A review of nanobody designs against a Lacticaseibacillus DUF2922 domain-containing protein

A glutamate stood out at the binding site of this DUF2922 domain-containing protein from Lacticaseibacillus. It sat beside an arginine on a strand, making a charged pair in a site otherwise rich in hydrophobic side chains.

Target sequence, possibly one domain of the protein: MLGNLVLTFLDSQNKKRNLTIREIPETVDPEAVKALVELITVQNFFGNDDISWYQSAYSAKLVLTTEKIYFSV

Starting nanobody, 124 residues: QVQLVESGGSLVQPGGSLRLSCAASGRTSSDYNMGWFRQAPGKEREFVAAILSQIGVINYADSAKGRFTLSRDNTKNTVYLQMNSLKPDDTAVYYCAAQRYSPVINRESRYDYWGQGTQVTVSS

Backbone model:
């Protein structure tokens, strides 16, 4: 089953900012997710002169969606 | 079933520059992570640089930081490796590689598709 990996950061103004990676297996290694989040925070390429967008990690989650079809024509 | 074709390998002098290209073709290449690995004679293949395609995050090996730049042309499904300040230690076969949907982009075992390699030689 595949889901959306949602990475949430705090920017330099302490506001939340998300990055989403689609089609991630539910078996994704949590340590790999933590390493990616760390890589993003240390690069500091994202943002503008006033705001660093991904300054610190806030959360990471895998969002899985299932559908039950009750009717279709 | 992604096919990868590297080009741009050549003989250059120390301190020189070289740009490698890797064109991806086949089923679907827009969501594949792509990167470069290299193998010097008598050594194991090692990570050089890769991009996590969905969000544009790039990871560089320590040996590449500050000298090599990975870039991507999404309209042509092509990644480039600009190599500056080349040293004899950079002599290797450079392989383009692709993987599907992984947060880990710097580990060889995670890559399913590989090109045939292009030789880079740095010598006087």
């Amino acid at each position: 089953m595949l889901g959306n990996l949602v990475l949430t950061f705090l920017d330099s103004q302490n506001k939340k900012r998300n990055l989403t990676i689609r089609e991630i297996p539910e078996t994704v290694d949590p340590e790999a997710v933590k390493a990616l989040v760390e890589l993003i925070t240390v690069q500091n390429f994202f943002g503008n002169d006033d705001i660093s967008w991904y300054q610190s990690a806030y959360s990471a989650k895998l969002v899985l969606t299932t559908e039950k079809i009750y009717f279709s024509v | 079933q992604v096919q990868l074709v590297e080009s741009g390998g050549s003989l250059v002098q120390p301190g020189g520059s070289l740009r490698l290209s890797c064109a991806a073709s086949g089923r679907t290449s827009s969501d594949y992570n792509m990167g470069w690995f290299r193998q010097a004679p008598g050594k194991e293949r090692e990570f050089v640089a890769a991009i996590l395609s969905q969000i544009g995050v790039i990871n560089y090996a320590d040996s590449a930081k500050g000298r090599f730049t990975l870039s991507r042309d999404n309209t042509k499904n092509t990644v480039y490796l600009q190599m500056n300040s080349l040293k004899p230690d950079d002599t290797a076969v450079y392989y383009c590689a692709a993987q599907r949907y992984s947060p880990v982009i710097n580990r060889e075992s995670r890559y399913d598709y590989w090109g045939q390699g292009t030789q880079v030689t740095v010598s006087s």

Numbering runs sequentially along each chain and follows no antibody scheme. The glutamate, target Glu23, initially met the binder's Arg100 and Tyr101 in CDR3, while target Arg22 paired with Asp31 in CDR1. The binder's CDR2 lay across the strand and a helix. All structures and effects on binding were computed, not measured, with each verdict resting on how a model judged the predicted interface.

1. Checked in silico, S102R looked like a large downgrade from the starting design. Ser102 in CDR3 had only grazed target Ile24, and with arginine there the binder could not be placed reliably. A long, charged side chain may have been hard to accommodate, though the contacts did not establish the cause.

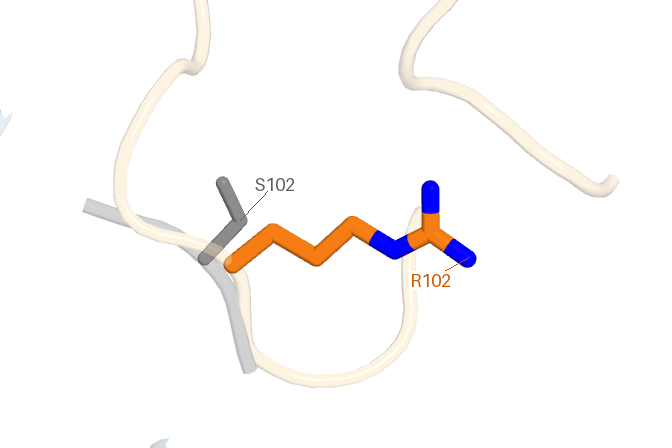
The S102R swap laid onto the earlier design's pose, with the old side chain gray and the new one orange; target residues, blue in close-ups, were too distant to draw here. Throughout, dashed lines are the polar contacts of just the one model drawn; the description keeps to bonds found in a majority of the models.

2. The sequence containing Y101N and P103A was predicted to bind the target more tightly. In CDR3, Tyr101 had hydrogen-bonded to and rested against target Glu23, whereas Asn101 only skimmed target Arg22, Glu23 and Ile24. Ala103 traded proline's packing against target Val28 for light contact with Leu5, Ile24, Val28 and Leu36, and binder Val104 came away from target Ala32. These thinner contacts did not explain the gain, and neither swap could be credited alone. Both were carried forward as the running best.

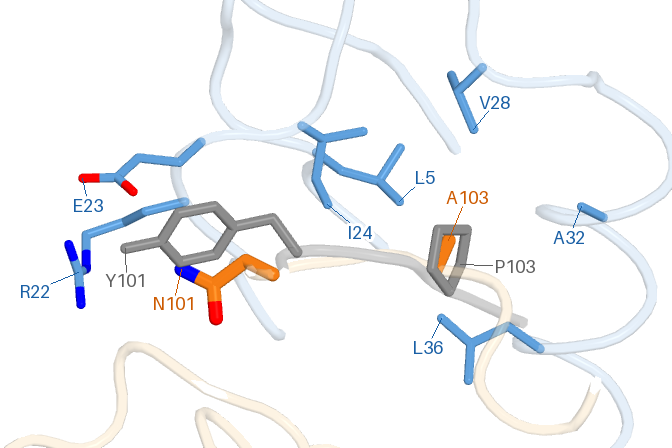
The Y101N and P103A swaps with target Leu5, Arg22, Glu23, Ile24, Val28, Ala32 and Leu36.

3. Next came G56S, which helped predicted binding. Gly56 in CDR2 had brushed target Phe45, and serine just as lightly brushed Phe46. The clearer change was in CDR3, where Asn101 gained a hydrogen bond to the backbone of target Glu23. Serine is less flexible than glycine, so it may have acted indirectly by steadying the binder's loop. The swap was kept.

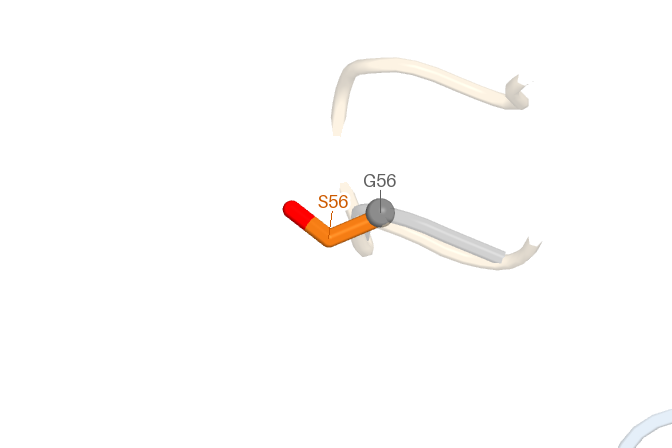
The G56S swap, with no target residue near enough to draw.

4. With L52F and N101D, the modelled interface was likely far worse than that of the running best. Leu52 in CDR2 had rested on target Ile21 and Leu36, while binder Asn101 had hydrogen-bonded to target Glu23 and lain against it and Pro25. No dependable pose emerged. The bulkier ring, a negative charge near the glutamate, or both could have been responsible.

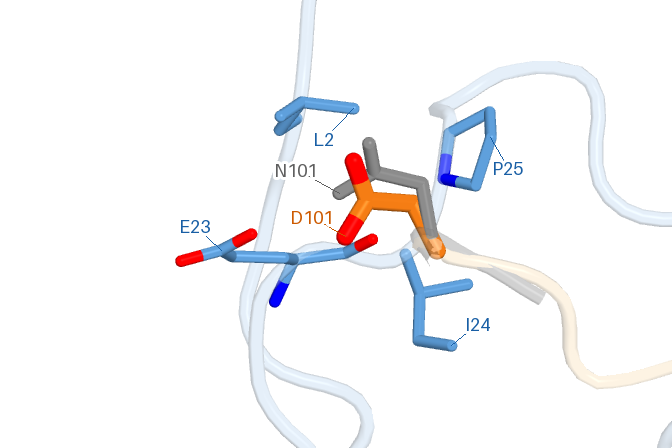
The N101D swap with target Leu2, Glu23, Ile24 and Pro25.

5. For the variant with L52I and I58L, predicted affinity declined sharply. In CDR2, Leu52 had contacted target Ile21 and Leu36, and the backbone of Ile58 had hydrogen-bonded to target Gln43. The new design had no convincing placement. Both swaps merely moved a branch point, which suggested that side-chain shape mattered at one or both positions.

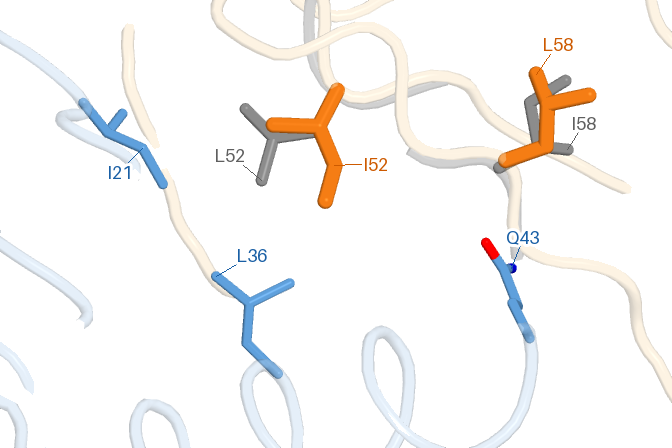
The L52I and I58L swaps laid onto the earlier design's pose, with target Ile21, Leu36 and Gln43.

6. In silico, N101S with S102E looked like a major step down. Binder Ser101 still lay against target Glu23 and bonded to the backbone of Arg22, but asparagine's hydrogen bonds to Glu23 and its contact with Pro25 were gone. Binder Glu102, like the serine before it, only grazed target Ile24. The lost bonds offered a plausible reason, although the added charge could not be excluded.

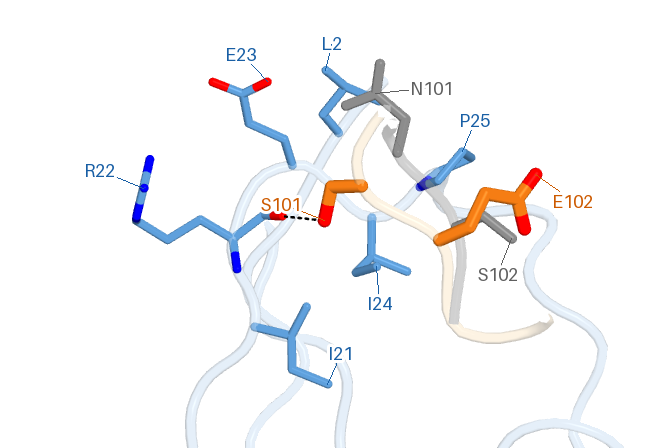
The N101S and S102E swaps with target Leu2, Ile21, Arg22, Glu23, Ile24 and Pro25.

7. The design containing I58F was expected to bind more loosely. This CDR2 position kept its hydrogen bond to target Gln43, which did not involve the binder's side chain. Binder Asn101, however, lost its bond to the backbone of target Glu23, hinting that the larger ring altered how the nanobody sat.

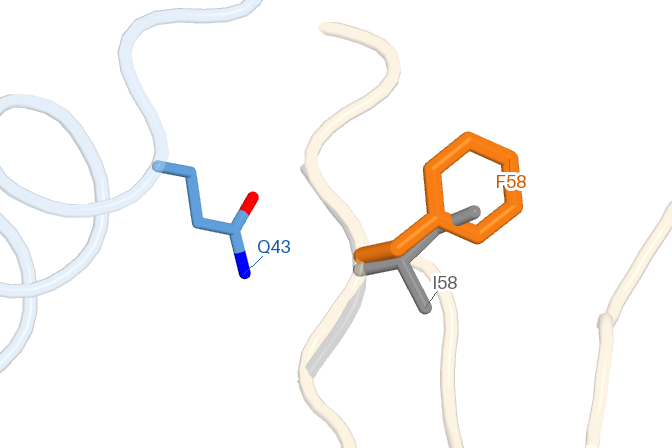
The I58F swap with target Gln43.

8. As for N59M, it hurt predicted binding badly. Methionine at this CDR2 position lay against target Leu39 just as asparagine had, so matching a hydrophobic neighbour brought no evident benefit. Binder Asn101 again lost its bond to the backbone of target Glu23, but the local contacts did not explain so large a drop.

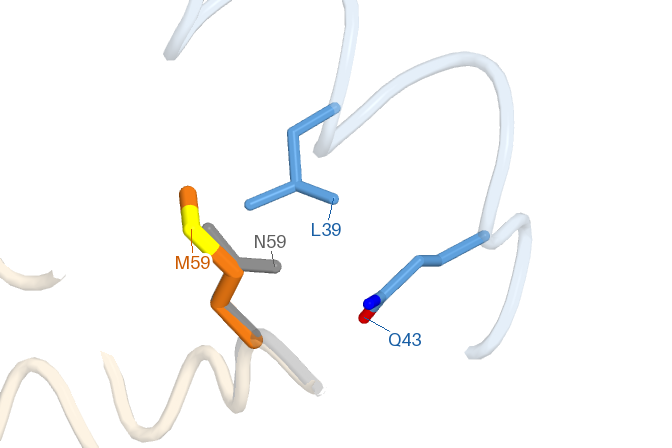
The N59M swap with target Leu39 and Gln43.

9. The computed interface for A103I was likely better than that of the running best. Ala103 in CDR3 had scarcely reached target Leu5, Ile24 and Leu36. Isoleucine nestled against all of these and against target Ile21, Val28, Ala32 and Val33, apparently filling a hydrophobic pocket between the strands and the helix. That seemed to outweigh the loss of binder Asn101's bond to the side chain of target Glu23, while its bond to the backbone survived. Ile103 joined Ser56 and Asn101 in the running best.

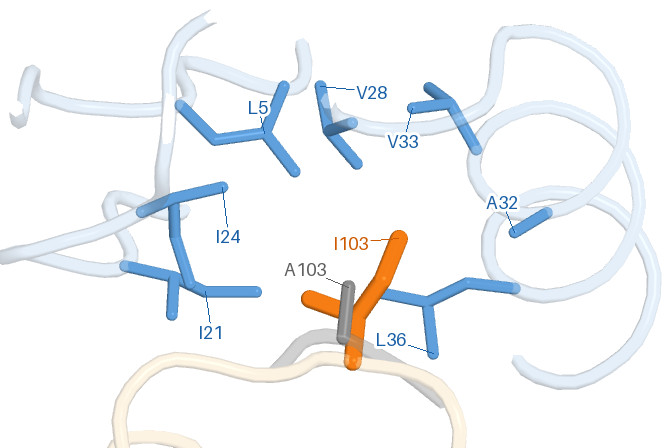
The A103I swap with target Leu5, Ile21, Ile24, Val28, Ala32, Val33 and Leu36.

10. For the R100K variant, predicted affinity held about steady. Lysine preserved the salt bridge from CDR3 to target Glu23, suggesting that either positive side chain could serve. With no clear gain, Arg100 stayed.

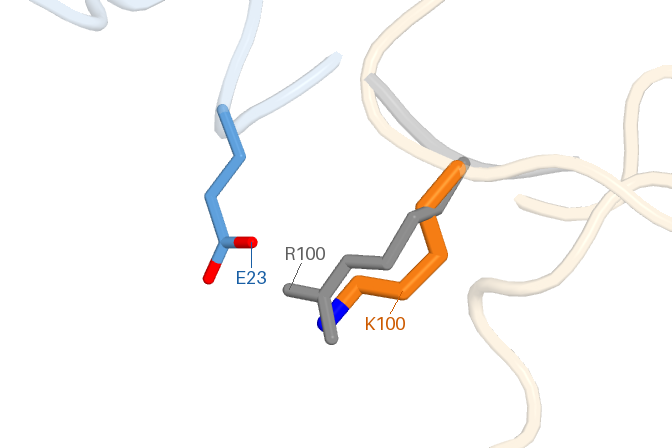
The R100K swap with target Glu23.

11. Checked computationally, L52Y with R100D looked like a downgrade. Binder Leu52 by now only brushed target Ile21, and tyrosine leaned on target Leu36 instead. Binder Asp100 gave up the salt bridge to target Glu23 and found no lasting partner. Elsewhere in CDR3, Asn101 lost its hold on the target's Glu23 backbone and Pro25, and Ile103 lost target Ile21. Charge reversal was a plausible cause, but its effect could not be separated from the tyrosine's.

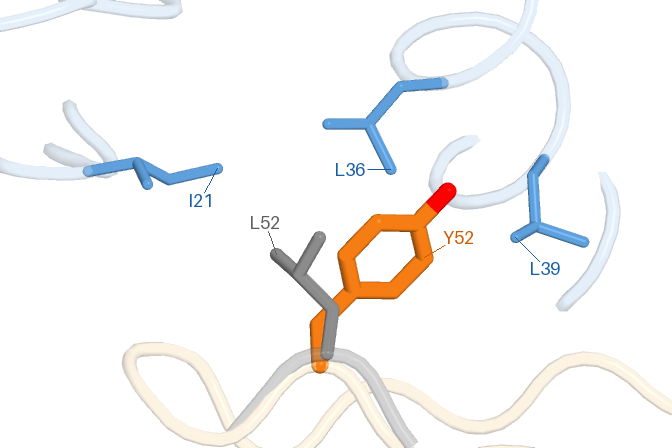
The L52Y swap with target Ile21, Leu36 and Leu39.

12. The sequence containing D31N and N101L bound far more loosely in the model. Asp31 in CDR1 had formed a salt bridge with target Arg22, and Asn101 in CDR3 had engaged the target's Glu23 backbone and Pro25. Neither replacement kept a steady contact, and binder Arg100 lost its salt bridge too. Leucine's side chain cannot hydrogen-bond, which may have contributed to this loosening along the strand.

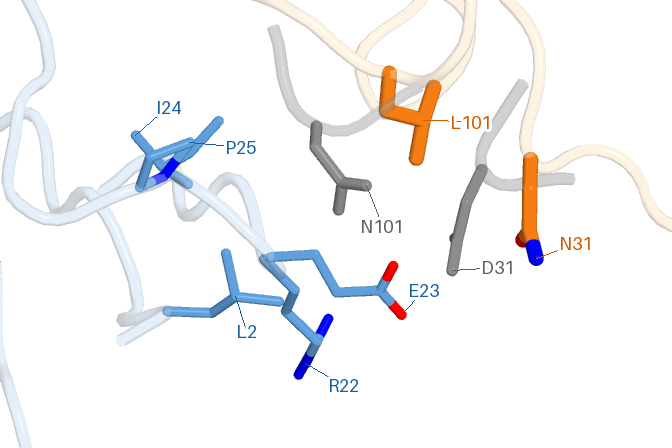
The N101L and D31N swaps with target Leu2, Arg22, Glu23, Ile24 and Pro25.

13. Then came S56T, which left predicted binding about the same. Like serine, threonine at this CDR2 position made only glancing contact with target Phe46. Its extra methyl group seemed to be tolerated without adding anything, and Ser56 was retained.

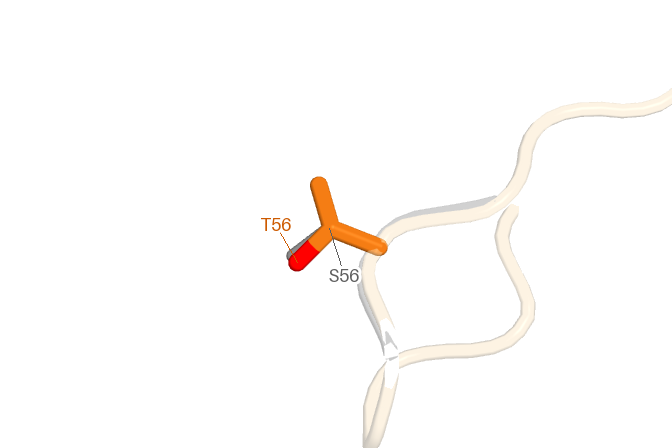
The S56T swap, with no target residue near enough to draw.

14. The predicted interface for I55R was likely much worse than that of the running best. Ile55 in CDR2 had sat against target Leu19 and Ile21, and the arginine design found no trustworthy pose. Burying a charge against these hydrophobic strand residues was probably too costly.

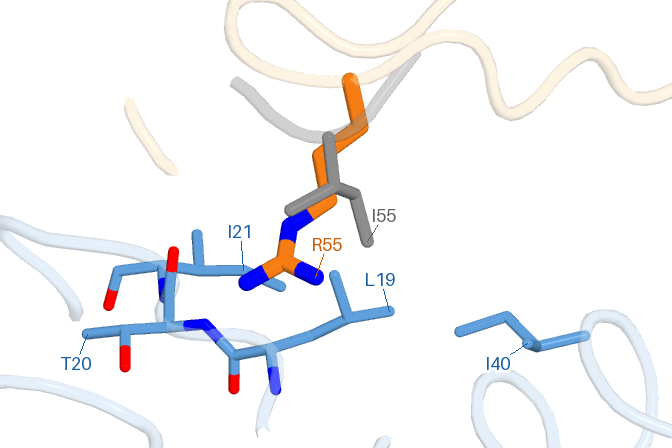
The I55R swap laid onto the earlier design's pose, with target Leu19, Thr20, Ile21 and Ile40.

15. For the L52V variant, computed affinity was essentially level. Leucine at this CDR2 position had skimmed target Ile21, and valine skimmed both Ile21 and Leu36. Binder Asp31 also no longer sat near the like charge of target Glu23, to no evident benefit. Position 52 appeared to contribute little direct packing in this background, and leucine stayed.

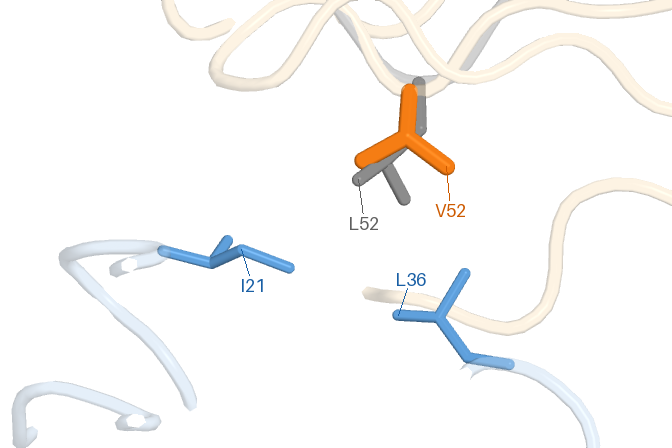
The L52V swap with target Ile21 and Leu36.

16. Tested alone in silico, N101D looked like a step down. Binder Asn101's hydrogen bond to the backbone of target Glu23 and its packing against Pro25 gave way to a negative charge close to that glutamate. Aspartate is nearly the same shape as asparagine, so the missing amide donor and charge repulsion were the likely reasons.

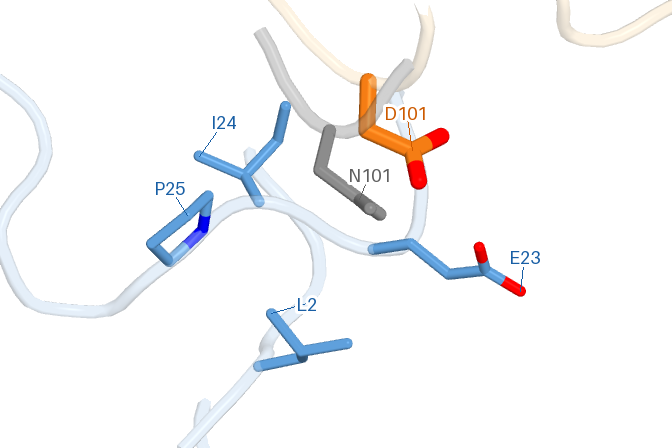
The N101D swap with target Leu2, Glu23, Ile24 and Pro25.

17. The design containing Q54L and I103T was predicted to bind much more weakly. Gln54 in CDR2 had lain against target Ile21 and Arg22 and bonded to the latter's backbone, while Ile103 in CDR3 had filled the hydrophobic pocket. The binder could no longer be placed with confidence. One swap removed a hydrogen-bonding side chain and the other made the pocket residue smaller and more polar, so either could have mattered.

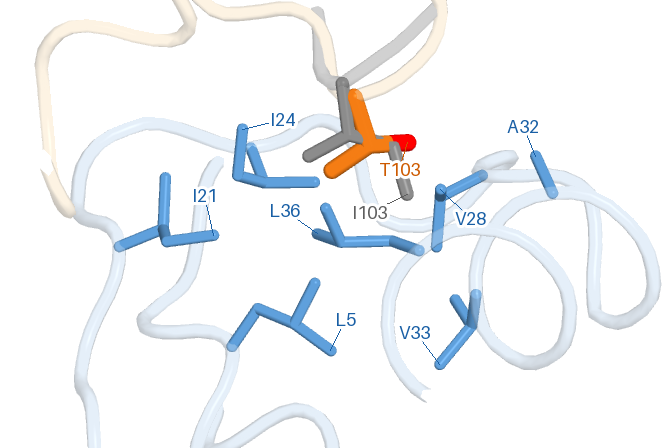
The I103T swap laid onto the earlier design's pose, with target Leu5, Ile21, Ile24, Val28, Ala32, Val33 and Leu36.

18. As for I58Q with I103T, the pair greatly harmed predicted binding. Binder Ile58 had bonded through its backbone to target Gln43 and binder Ile103 had occupied the pocket, but this design gave no reliable pose. Sharing I103T with the previous design cast suspicion on the threonine, though it was never tried alone.

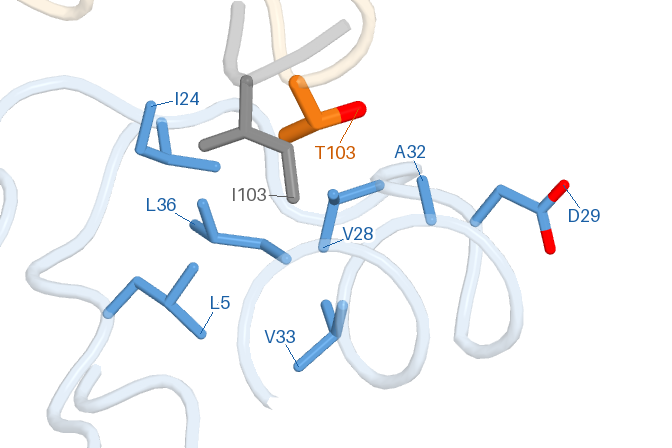
The I103T swap laid onto the earlier design's pose, with target Leu5, Ile24, Val28, Asp29, Ala32, Val33 and Leu36.

19. The modelled interface for D31E was likely on a par with that of the running best. Asp31 in CDR1 had paired with target Arg22 while sitting near the like charge of target Glu23, and the longer glutamate made no persistent contact. Losing an attraction and a repulsion together may have roughly cancelled out. Asp31 stayed.

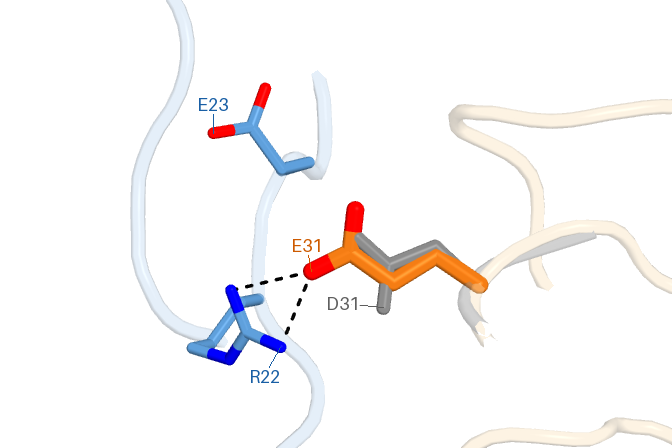
The D31E swap with target Arg22 and Glu23.

The best overall was design 9, which differed from the start by G56S, Y101N and P103I. Its predicted binding was far better than that of the starting nanobody, and its interface was modelled with confidence.

Final sequence: QVQLVESGGSLVQPGGSLRLSCAASGRTSSDYNMGWFRQAPGKEREFVAAILSQISVINYADSAKGRFTLSRDNTKNTVYLQMNSLKPDDTAVYYCAAQRNSIVINRESRYDYWGQGTQVTVSS

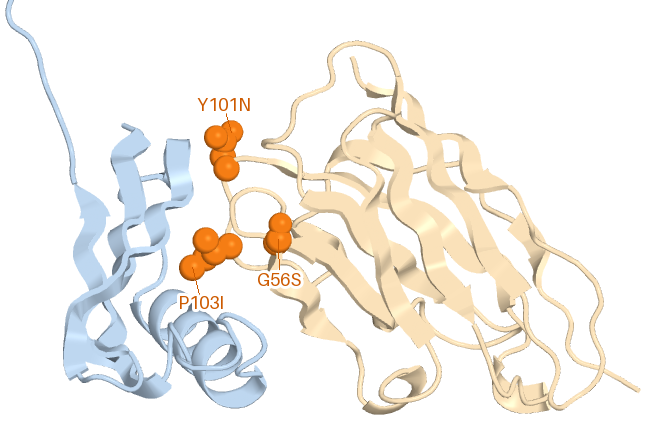
The whole final complex, with the target pale blue, the binder pale orange and the side chains that differ from the start as orange spheres.

The predictions favored a binder that combined hydrophobic packing with hydrogen bonds to the backbone of the target's strand. In CDR3, that meant isoleucine at 103 for the pocket between strands and helix, asparagine at 101 for the backbone of target Glu23, and arginine or lysine at 100 for that glutamate's charge. In CDR2, the favored arrangement had hydrophobic Ile55 on target Leu19 and Ile21, Gln54 bonded to the backbone of target Arg22, Ile58 at target Gln43 and Asn59 on target Leu39. Binder Val57 covered target Leu39, Ile40 and Phe46 but was never varied. Serine or threonine suited binder position 56, leucine or valine suited 52, and either acidic residue served at 31.

The predictions disfavored arginine at binder positions 55 and 102, aspartate at 101, phenylalanine at 58 and methionine at 59. Threonine at 103, aspartate at 100, serine or leucine at 101, leucine at 54, and isoleucine or an aromatic ring at 52 also appeared in poorer designs, though only alongside other swaps, so the case against each was less certain.